The site on stage VI sporulation protein F from Eubacteriales posed a problem of fitting a greasy, flexible surface. Its helices presented methionine, leucine, valine and isoleucine, bordered by charged side chains and loops with exposed backbone. A binder had to cover the nonpolar surface without stranding polar groups that would otherwise be satisfied by water.

Target sequence: MEFNTQDMNRMSQIARQMQGKSEDEVVRELARMIRSGEGGLTPAKAEQMLRTVLPMLNNEQRRKIQKLIRELQ

Starting design, an 89-residue minibinder: MKKKKLTKEEKRIEKIFVAFVLQVAEADEAFLKDPEEQKKNFLLYIKIILLIFGDEDGEEKFQSDSFKNLLQNLYKLQKKIIKKYKKKQ

Co-folded model of the target and the binder:
């Protein structure tokens, strides 16, 4: 059991905190997390992953992801 | 008695999540072997999904109970994909 109750509570708290933040704050926080290695991906890998899912998104969702990609560069 | 079924939005979230996991599982042997990397990736993917599907109106798309169920389903899906790719090796 690799995801226990504490992991689930932590993720619920993170979701609540993100709902209180602006889009730009969330984008900057994600970019920082990726650069620091906290997500387990390099910025180059993360950009590749994000670009692959762009066709699955609507225009507003794509704009958000493109903003994140720009912050990774 | 309430029974929760995946909404159309939650099904879209699953598809995007699977796309994230597959790209790493296909290319990254360390991801397949290391539970800590798997947790790091999972947290990152969930935060990205929250960005994609979040909005400012506060309509609890990710309300505590519903969100926990979604997370459990996604975590199980990640484990399933990892097992599948380990078998191919």
């Amino acid at each position: 059991m690799e995801f226990n109750t504490q992991d689930m509570n932590r993720m619920s708290q993170i979701a609540r905190q993100m709902q209180g933040k602006s889009e730009d704050e969330v984008v900057r926080e994600l970019a920082r997390m990726i650069r620091s290695g906290e997500g387990g991906l390099t910025p180059a890998k993360a950009e590749q992953m994000l670009r692959t899912v762009l066709p699955m998104l609507n225009n507003e969702q794509r704009r958000k992801i493109q903003k994140l990609i720009r912050e990774l560069q | 008695m309430k029974k929760k079924k995946l909404t159309k939005e939650e099904k879209r979230i699953e598809k995007i999540f699977v796309a994230f996991v597959l790209q790493v599982a296909e290319a990254d042997e360390a991801f397949l072997k290391d539970p800590e990397e798997q947790k790091k990736n999972f947290l990152l993917y969930i935060k990205i999904i929250l960005l994609i599907f979040g909005d400012e109106d506060g309509e609890e798309k990710f309300q505590s109970d519903s969100f926990k169920n979604l997370l459990q389903n996604l975590y199980k899906l990640q484990k399933k994909i990892i097992k599948k790719y380990k078998k191919k090796q």

Nothing here was measured, as every structure and outcome came from a predictive model.

Binder helix 3 ran through the middle of the site, with L43, L44, I48, L51 and I52 against nonpolar target side chains. Helix 1 covered target M49, V53 and M56, while helix 5 lay near the target's N-terminus. Each trial was made on, and compared with, the best design so far, called the template.

## Trial 1: E59A

The E59A variant was scored against the template, and its predicted binding was equivalent. In binder helix 4, the glutamate had made no lasting contact with the target. Alanine rested against target Q19 and hydrogen-bonded to it through the backbone, but this small polar contact apparently added little. The substitution was not kept.

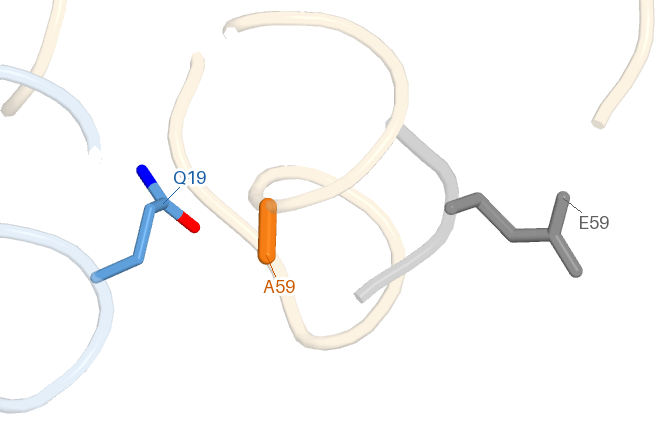
E59A near target Q19, with the old binder laid onto the new pose, the old side chain gray, the new one orange and target residues blue. Here and below, any dashes link polar atoms that lie close in one sampled model; the discussion ignores those that don't recur across predictions.

## Trial 2: Y75P

Taken on its own, Y75P appeared neutral for predicted binding. The tyrosine in binder helix 5 had lain against target E2 and F3, whereas proline reached only F3. Binder L43, F67 and L71 also lost contacts, while V24 gained target L41. Proline usually disrupts a helix, so its tolerance suggested that little depended on this position. The template stood.

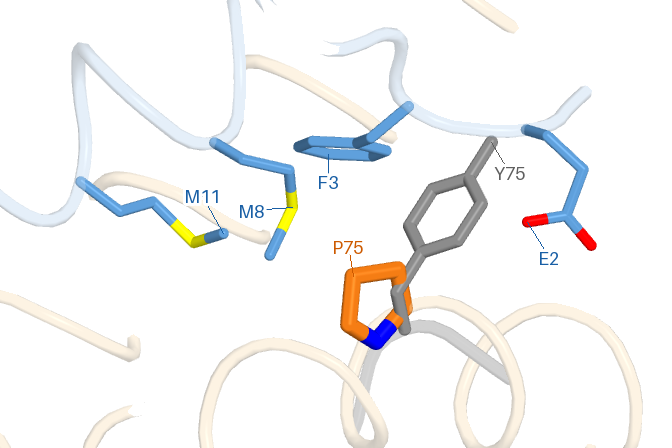
Y75P with target E2, F3, M8 and M11.

## Trial 3: I16L

Computed affinity following I16L was maintained relative to the template. Both isomers, in binder helix 1, sat against target V53, M56 and L57, and the variant added contacts from binder A19 and V24. This patch seemed to accept an aliphatic side chain of that size regardless of where it branched. Isoleucine stayed.

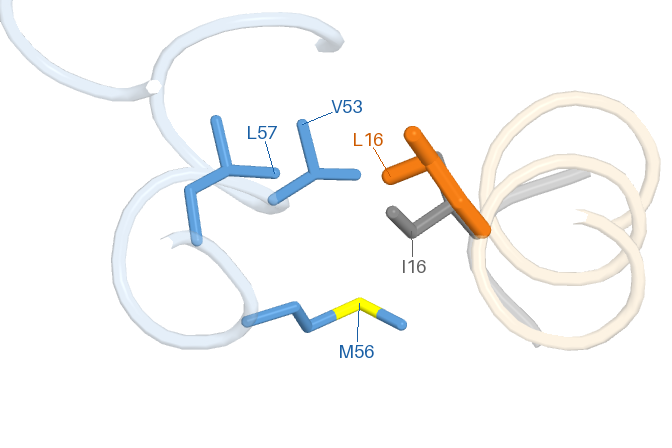
I16L with target V53, M56 and L57.

## Trial 4: A19E

Swapping in A19E was predicted to leave an equally good binder. Alanine in helix 1 had only grazed target V53 and M56, while glutamate lay against both and T52. Its methylenes supplied packing, but the cost of bringing a carboxylate near nonpolar surface may have cancelled the gain. It was not adopted.

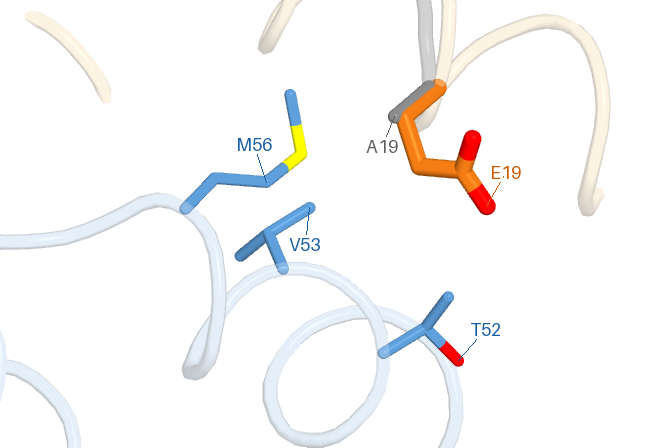
A19E with target T52, V53 and M56.

## Trial 5: F53S

In the F53S variant, modelled recognition of the target equalled that of the template. The phenylalanine in binder helix 3 had merely brushed target Q61, and serine made no persistent contact. Binder E9 gained a hydrogen bond to Q61, while I48 and I52 lost some packing. The ring was evidently not an anchor, and the template was unchanged.

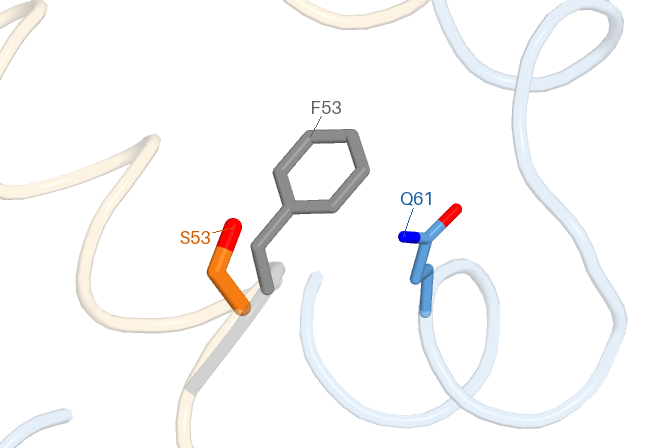
F53S with target Q61.

## Trial 6: F20L and G54T

The model suggested that F20L and G54T together did not affect recognition. Leucine in binder helix 1 preserved the phenylalanine's contacts with target M49 and V53. Threonine, in the loop after helix 3, kept the glycine's backbone hydrogen bond to target K64 and reached nothing new. Neither was carried forward, and their separate effects remained unknown.

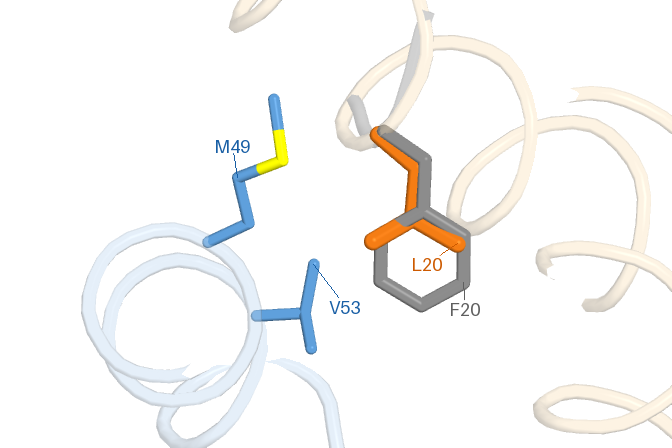
F20L with target M49 and V53.

## Trial 7: F20V

Set against the template, F20V was judged equivalent in predicted binding. The shorter valine retained target M49 but no longer reached V53. Binder A19, Q23 and V24 picked up target M56, Q48 and L41, respectively, perhaps compensating. An aromatic ring seemed unnecessary here, although phenylalanine remained in the template.

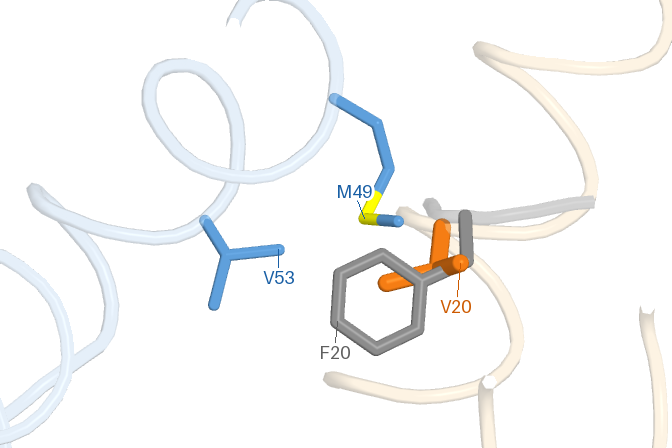
F20V with target M49 and V53.

## Trial 8: K79E

By itself, K79E appeared to make no difference to computed binding. Lysine in binder helix 5 had no regular partner on the target, and glutamate only skimmed target M1. A charge reversal probably mattered little where either side chain could remain in water. Lysine was retained.

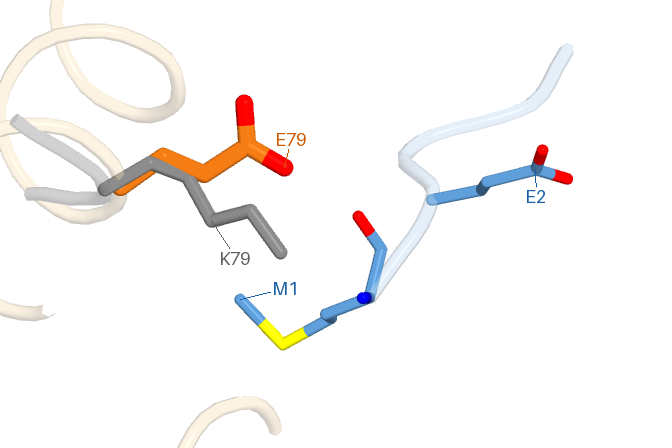
K79E with target M1 and E2.

## Trial 9: N41D

Predicted affinity held at the template's level after N41D. The asparagine in binder helix 3 had hydrogen-bonded to the backbone of target G39. Aspartate, which lacks the amide donor, lost that bond and stayed only loosely near target G39 and G40. The bond was apparently dispensable, perhaps because water could replace it. The substitution was set aside.

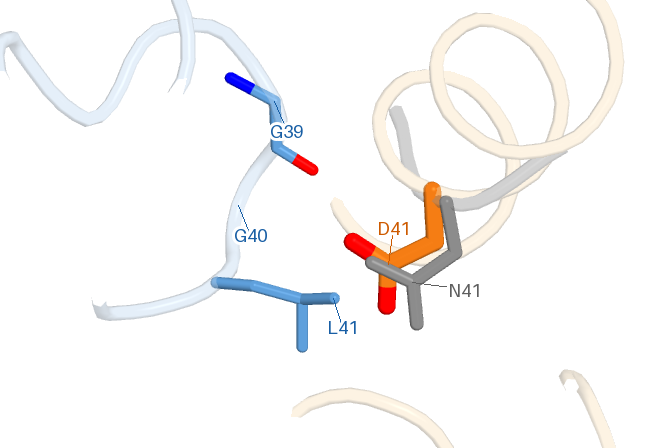
N41D with target G39, G40 and L41.

## Trial 10: F67Y and Y75F

Introducing F67Y and Y75F left a binder expected to be as good as the template. The pair added a hydroxyl to one ring of helix 5 and removed it from another. Position 67 still covered target S12 and A15, and position 75 added target M1 to E2 and F3. With ring packing largely preserved, the hydroxyls seemed unimportant in combination. Neither substitution was kept.

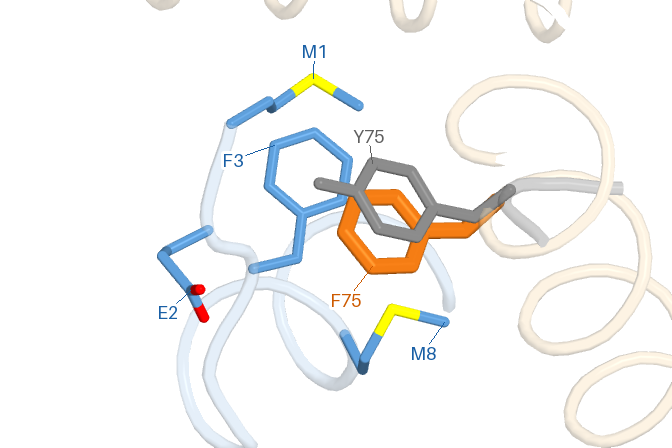
Y75F with target M1, E2, F3 and M8.

## Trial 11: G54K

In the G54K variant, predicted recognition was improved over the template. Glycine in the binder loop had offered only its backbone hydrogen bond to target K64. Lysine preserved it, stretched along target S22, E23 and V26, and hydrogen-bonded to the backbone of target M18 and K21. Nearby, binder L51 gained target L68, I52 bonded to K64 and E56 bonded to Q61, although I48 lost L30.

These backbone partners lay where a target helix gave way to a loop. Carbonyls at a helix end lack their usual donors, so an ammonium group on a long tether plausibly suited them. The threonine tried earlier had neither the reach nor the charge. G54K became part of the template.

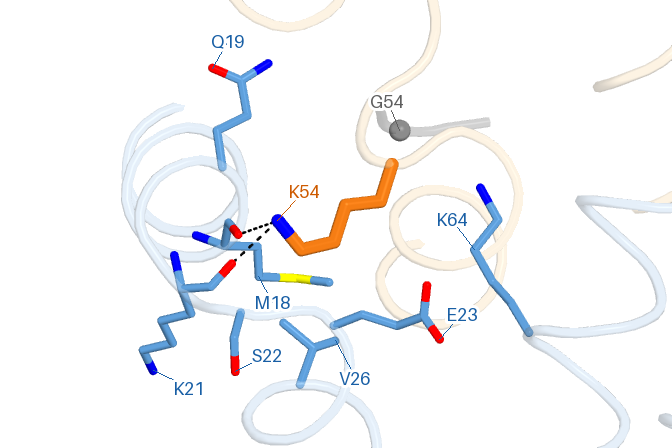
G54K with target M18, Q19, K21, S22, E23, V26 and K64.

## Trial 12: E59N

According to the model, E59N did not alter recognition. On the new template, the glutamate in binder helix 4 made only glancing contact with target Q19, as did asparagine. Together with the earlier alanine, this suggested a peripheral position indifferent to charge. Glutamate stayed.

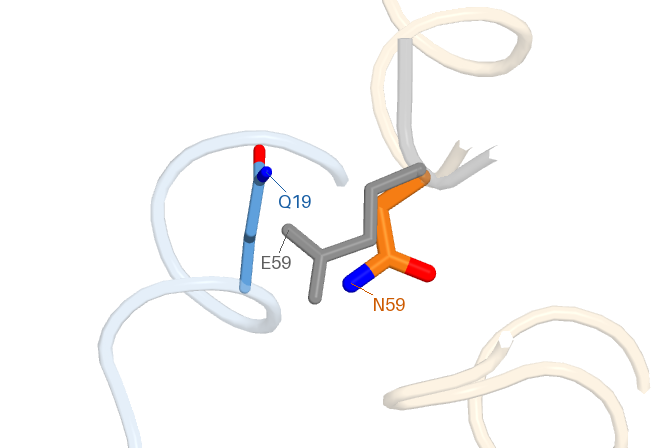
E59N with target Q19.

## Trial 13: D28E

When D28E was compared with the template, its computed binding was judged equivalent. Aspartate, in the loop after binder helix 1, had no stable target contact. The longer glutamate reached target K45 and formed a salt bridge. Exposed ion pairs often barely repay the hydration and freedom they give up, which may explain the result. It was not carried forward.

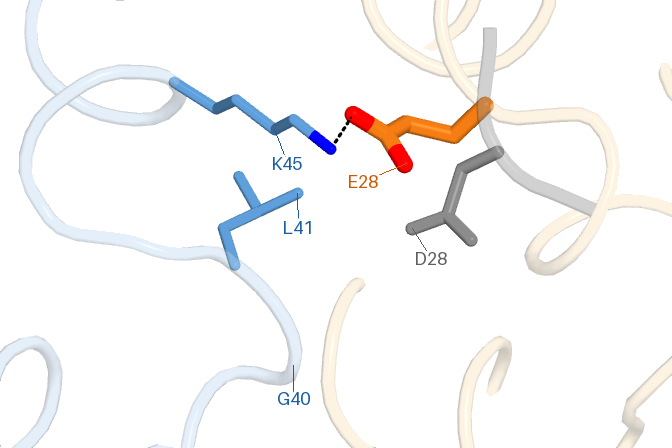
D28E with target G40, L41 and K45.

## Trial 14: Y75M

Considered alone, Y75M appeared neutral for modelled binding. In this template, the tyrosine hydrogen-bonded to the backbone of target M1 and lay against E2 and F3. Methionine instead nestled among target M1, F3, M8 and M11. Binder Q38 took up a bond to M1, while I46 and Q72 lost packing. Contacts seemed to be redistributed without net gain, and tyrosine remained.

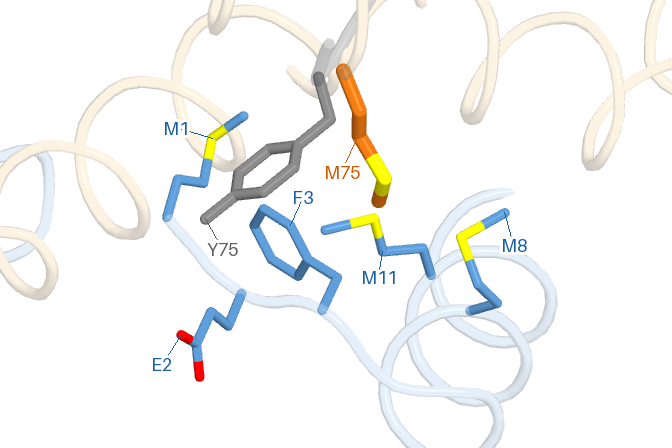
Y75M with target M1, E2, F3, M8 and M11.

## Trial 15: L43M

With the template as reference, expected affinity was maintained following L43M. Leucine in binder helix 3 had contacted target M11 and M33. Methionine kept M11 but exchanged M33 for target R10, apparently an even trade between nonpolar side chains of similar size. The template was left alone.

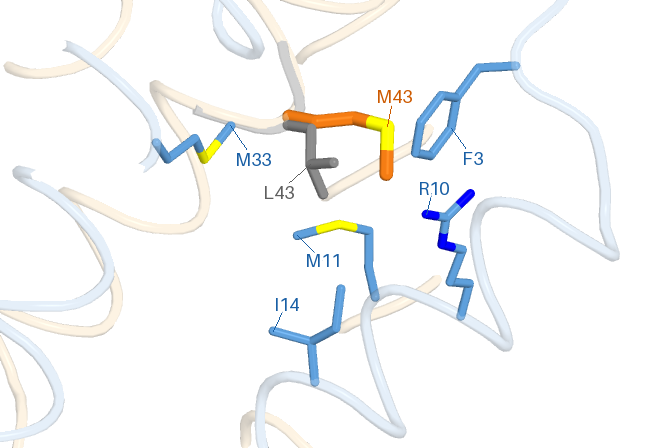
L43M with target F3, R10, M11, I14 and M33.

## Trial 16: L50I

Substituting L50I gave a binder predicted to be just as strong. Either side chain, in helix 3, covered target A15 and M18. Binder A19 and F62 gained contacts, while E56 lost its hydrogen bond to target Q61. As at position 16, nonpolar bulk seemed to matter more than branching. Leucine was kept.

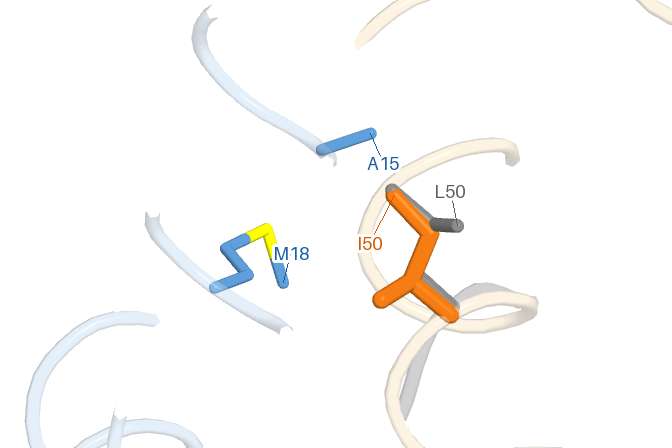
L50I with target A15 and M18.

## Trial 17: V24M and I52W

In the variant carrying V24M and I52W, predicted recognition was poorer than in the template. Methionine in binder helix 1 added target M49 to the valine's contact with L41. Tryptophan in helix 3 retained the isoleucine's partners, target L57, Q61, K64 and I65. Despite some gains elsewhere, binder R12 lost its hydrogen bond to target Q61, L43 lost M33 and L44 lost L41.

Both substitutions added bulk, which may have nudged the helices out of their fit. Neither was tested alone, so the loss could not be assigned to one, and both were discarded.

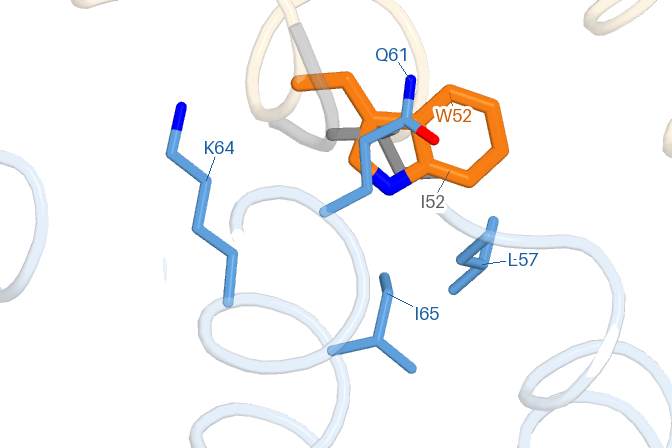
I52W with target L57, Q61, K64 and I65.

## Trial 18: F20M

The model suggested that F20M enhanced recognition of the target. Methionine touched target M49 and V53, just as phenylalanine had. Around it, binder A19 gained target M56 and V24 gained M49, while the more distant K40 gained E38.

An unbranched, flexible side chain may have let helix 1 settle better than the ring or the branched leucine and valine did. This inference was tentative, because those variants used an earlier template and some of the same gains had appeared in neutral trials. F20M joined G54K in the template.

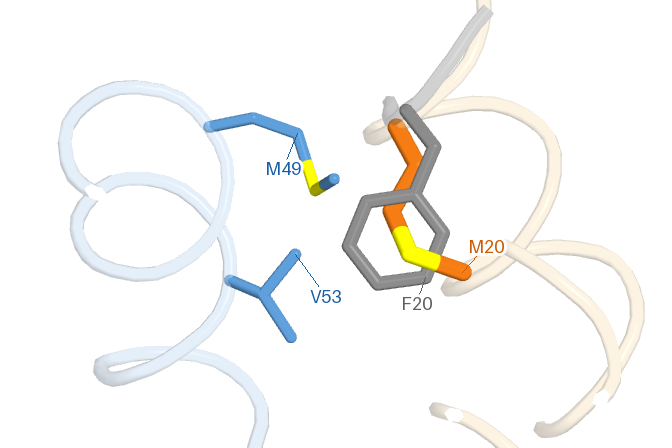
F20M with target M49 and V53.

## Trial 19: I49L and K61V

The variant with I49L and K61V was scored against the template, and its predicted binding was better. Neither position, in binder helices 3 and 4 respectively, had a sustained target contact before or after. Elsewhere, binder I16 gained target V53, D28 gained K45 and L51 gained a backbone hydrogen bond to K64, while M20 lost V53 and E56 lost its bond to Q61.

The contacts did not clearly explain the improvement. Altered packing within the binder was one possibility, but neither substitution could be credited separately. Both were kept.

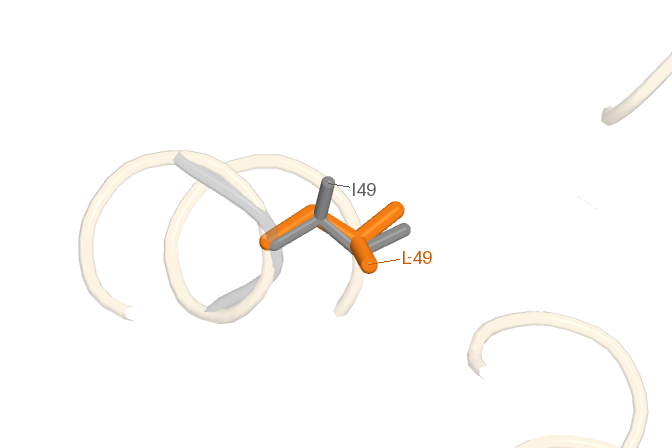
I49L, with no target residue close enough to be drawn.

## The final design

The best design combined F20M, I49L, G54K and K61V. It was predicted to bind far better than the starting design, and its interface was modelled with confidence.

Final sequence: MKKKKLTKEEKRIEKIFVAMVLQVAEADEAFLKDPEEQKKNFLLYIKILLLIFKDEDGEEVFQSDSFKNLLQNLYKLQKKIIKKYKKKQ

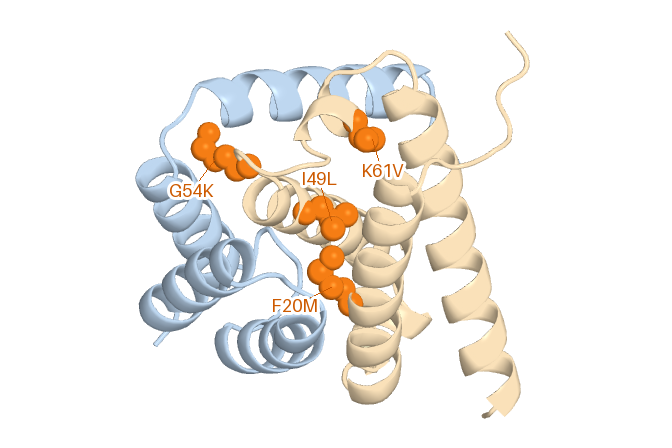
The final complex, with the target pale blue, the binder pale orange and side chains that differ from the start as orange spheres.

## What the target wanted

The predictions favored a nonpolar center on binder helix 3, with F42, L43, L44 and I46 covering target F3, M11, M33, I34 and L41, and I48, L50, L51 and I52 extending across M18, V26, L30, L50, L57 and I65 of the target. Much of this center was never varied, so its importance was inferred from contacts. On the flanks, binder position 16 suited leucine or isoleucine, position 20 did best with methionine against target M49, and F67 and L71 covered the target's first helix.

The clearest polar preference was for lysine at binder position 54, long enough to reach the target backbone from M18 to K21. Leucine at 49 with valine at 61 was also favored, although neither touched the target directly.

Peripheral changes at binder positions 28, 41, 59, 75 and 79 brought no predicted benefit, even when they added a salt bridge or more packing. The combination to avoid was methionine at 24 with tryptophan at 52, which enlarged side chains already in contact with the target.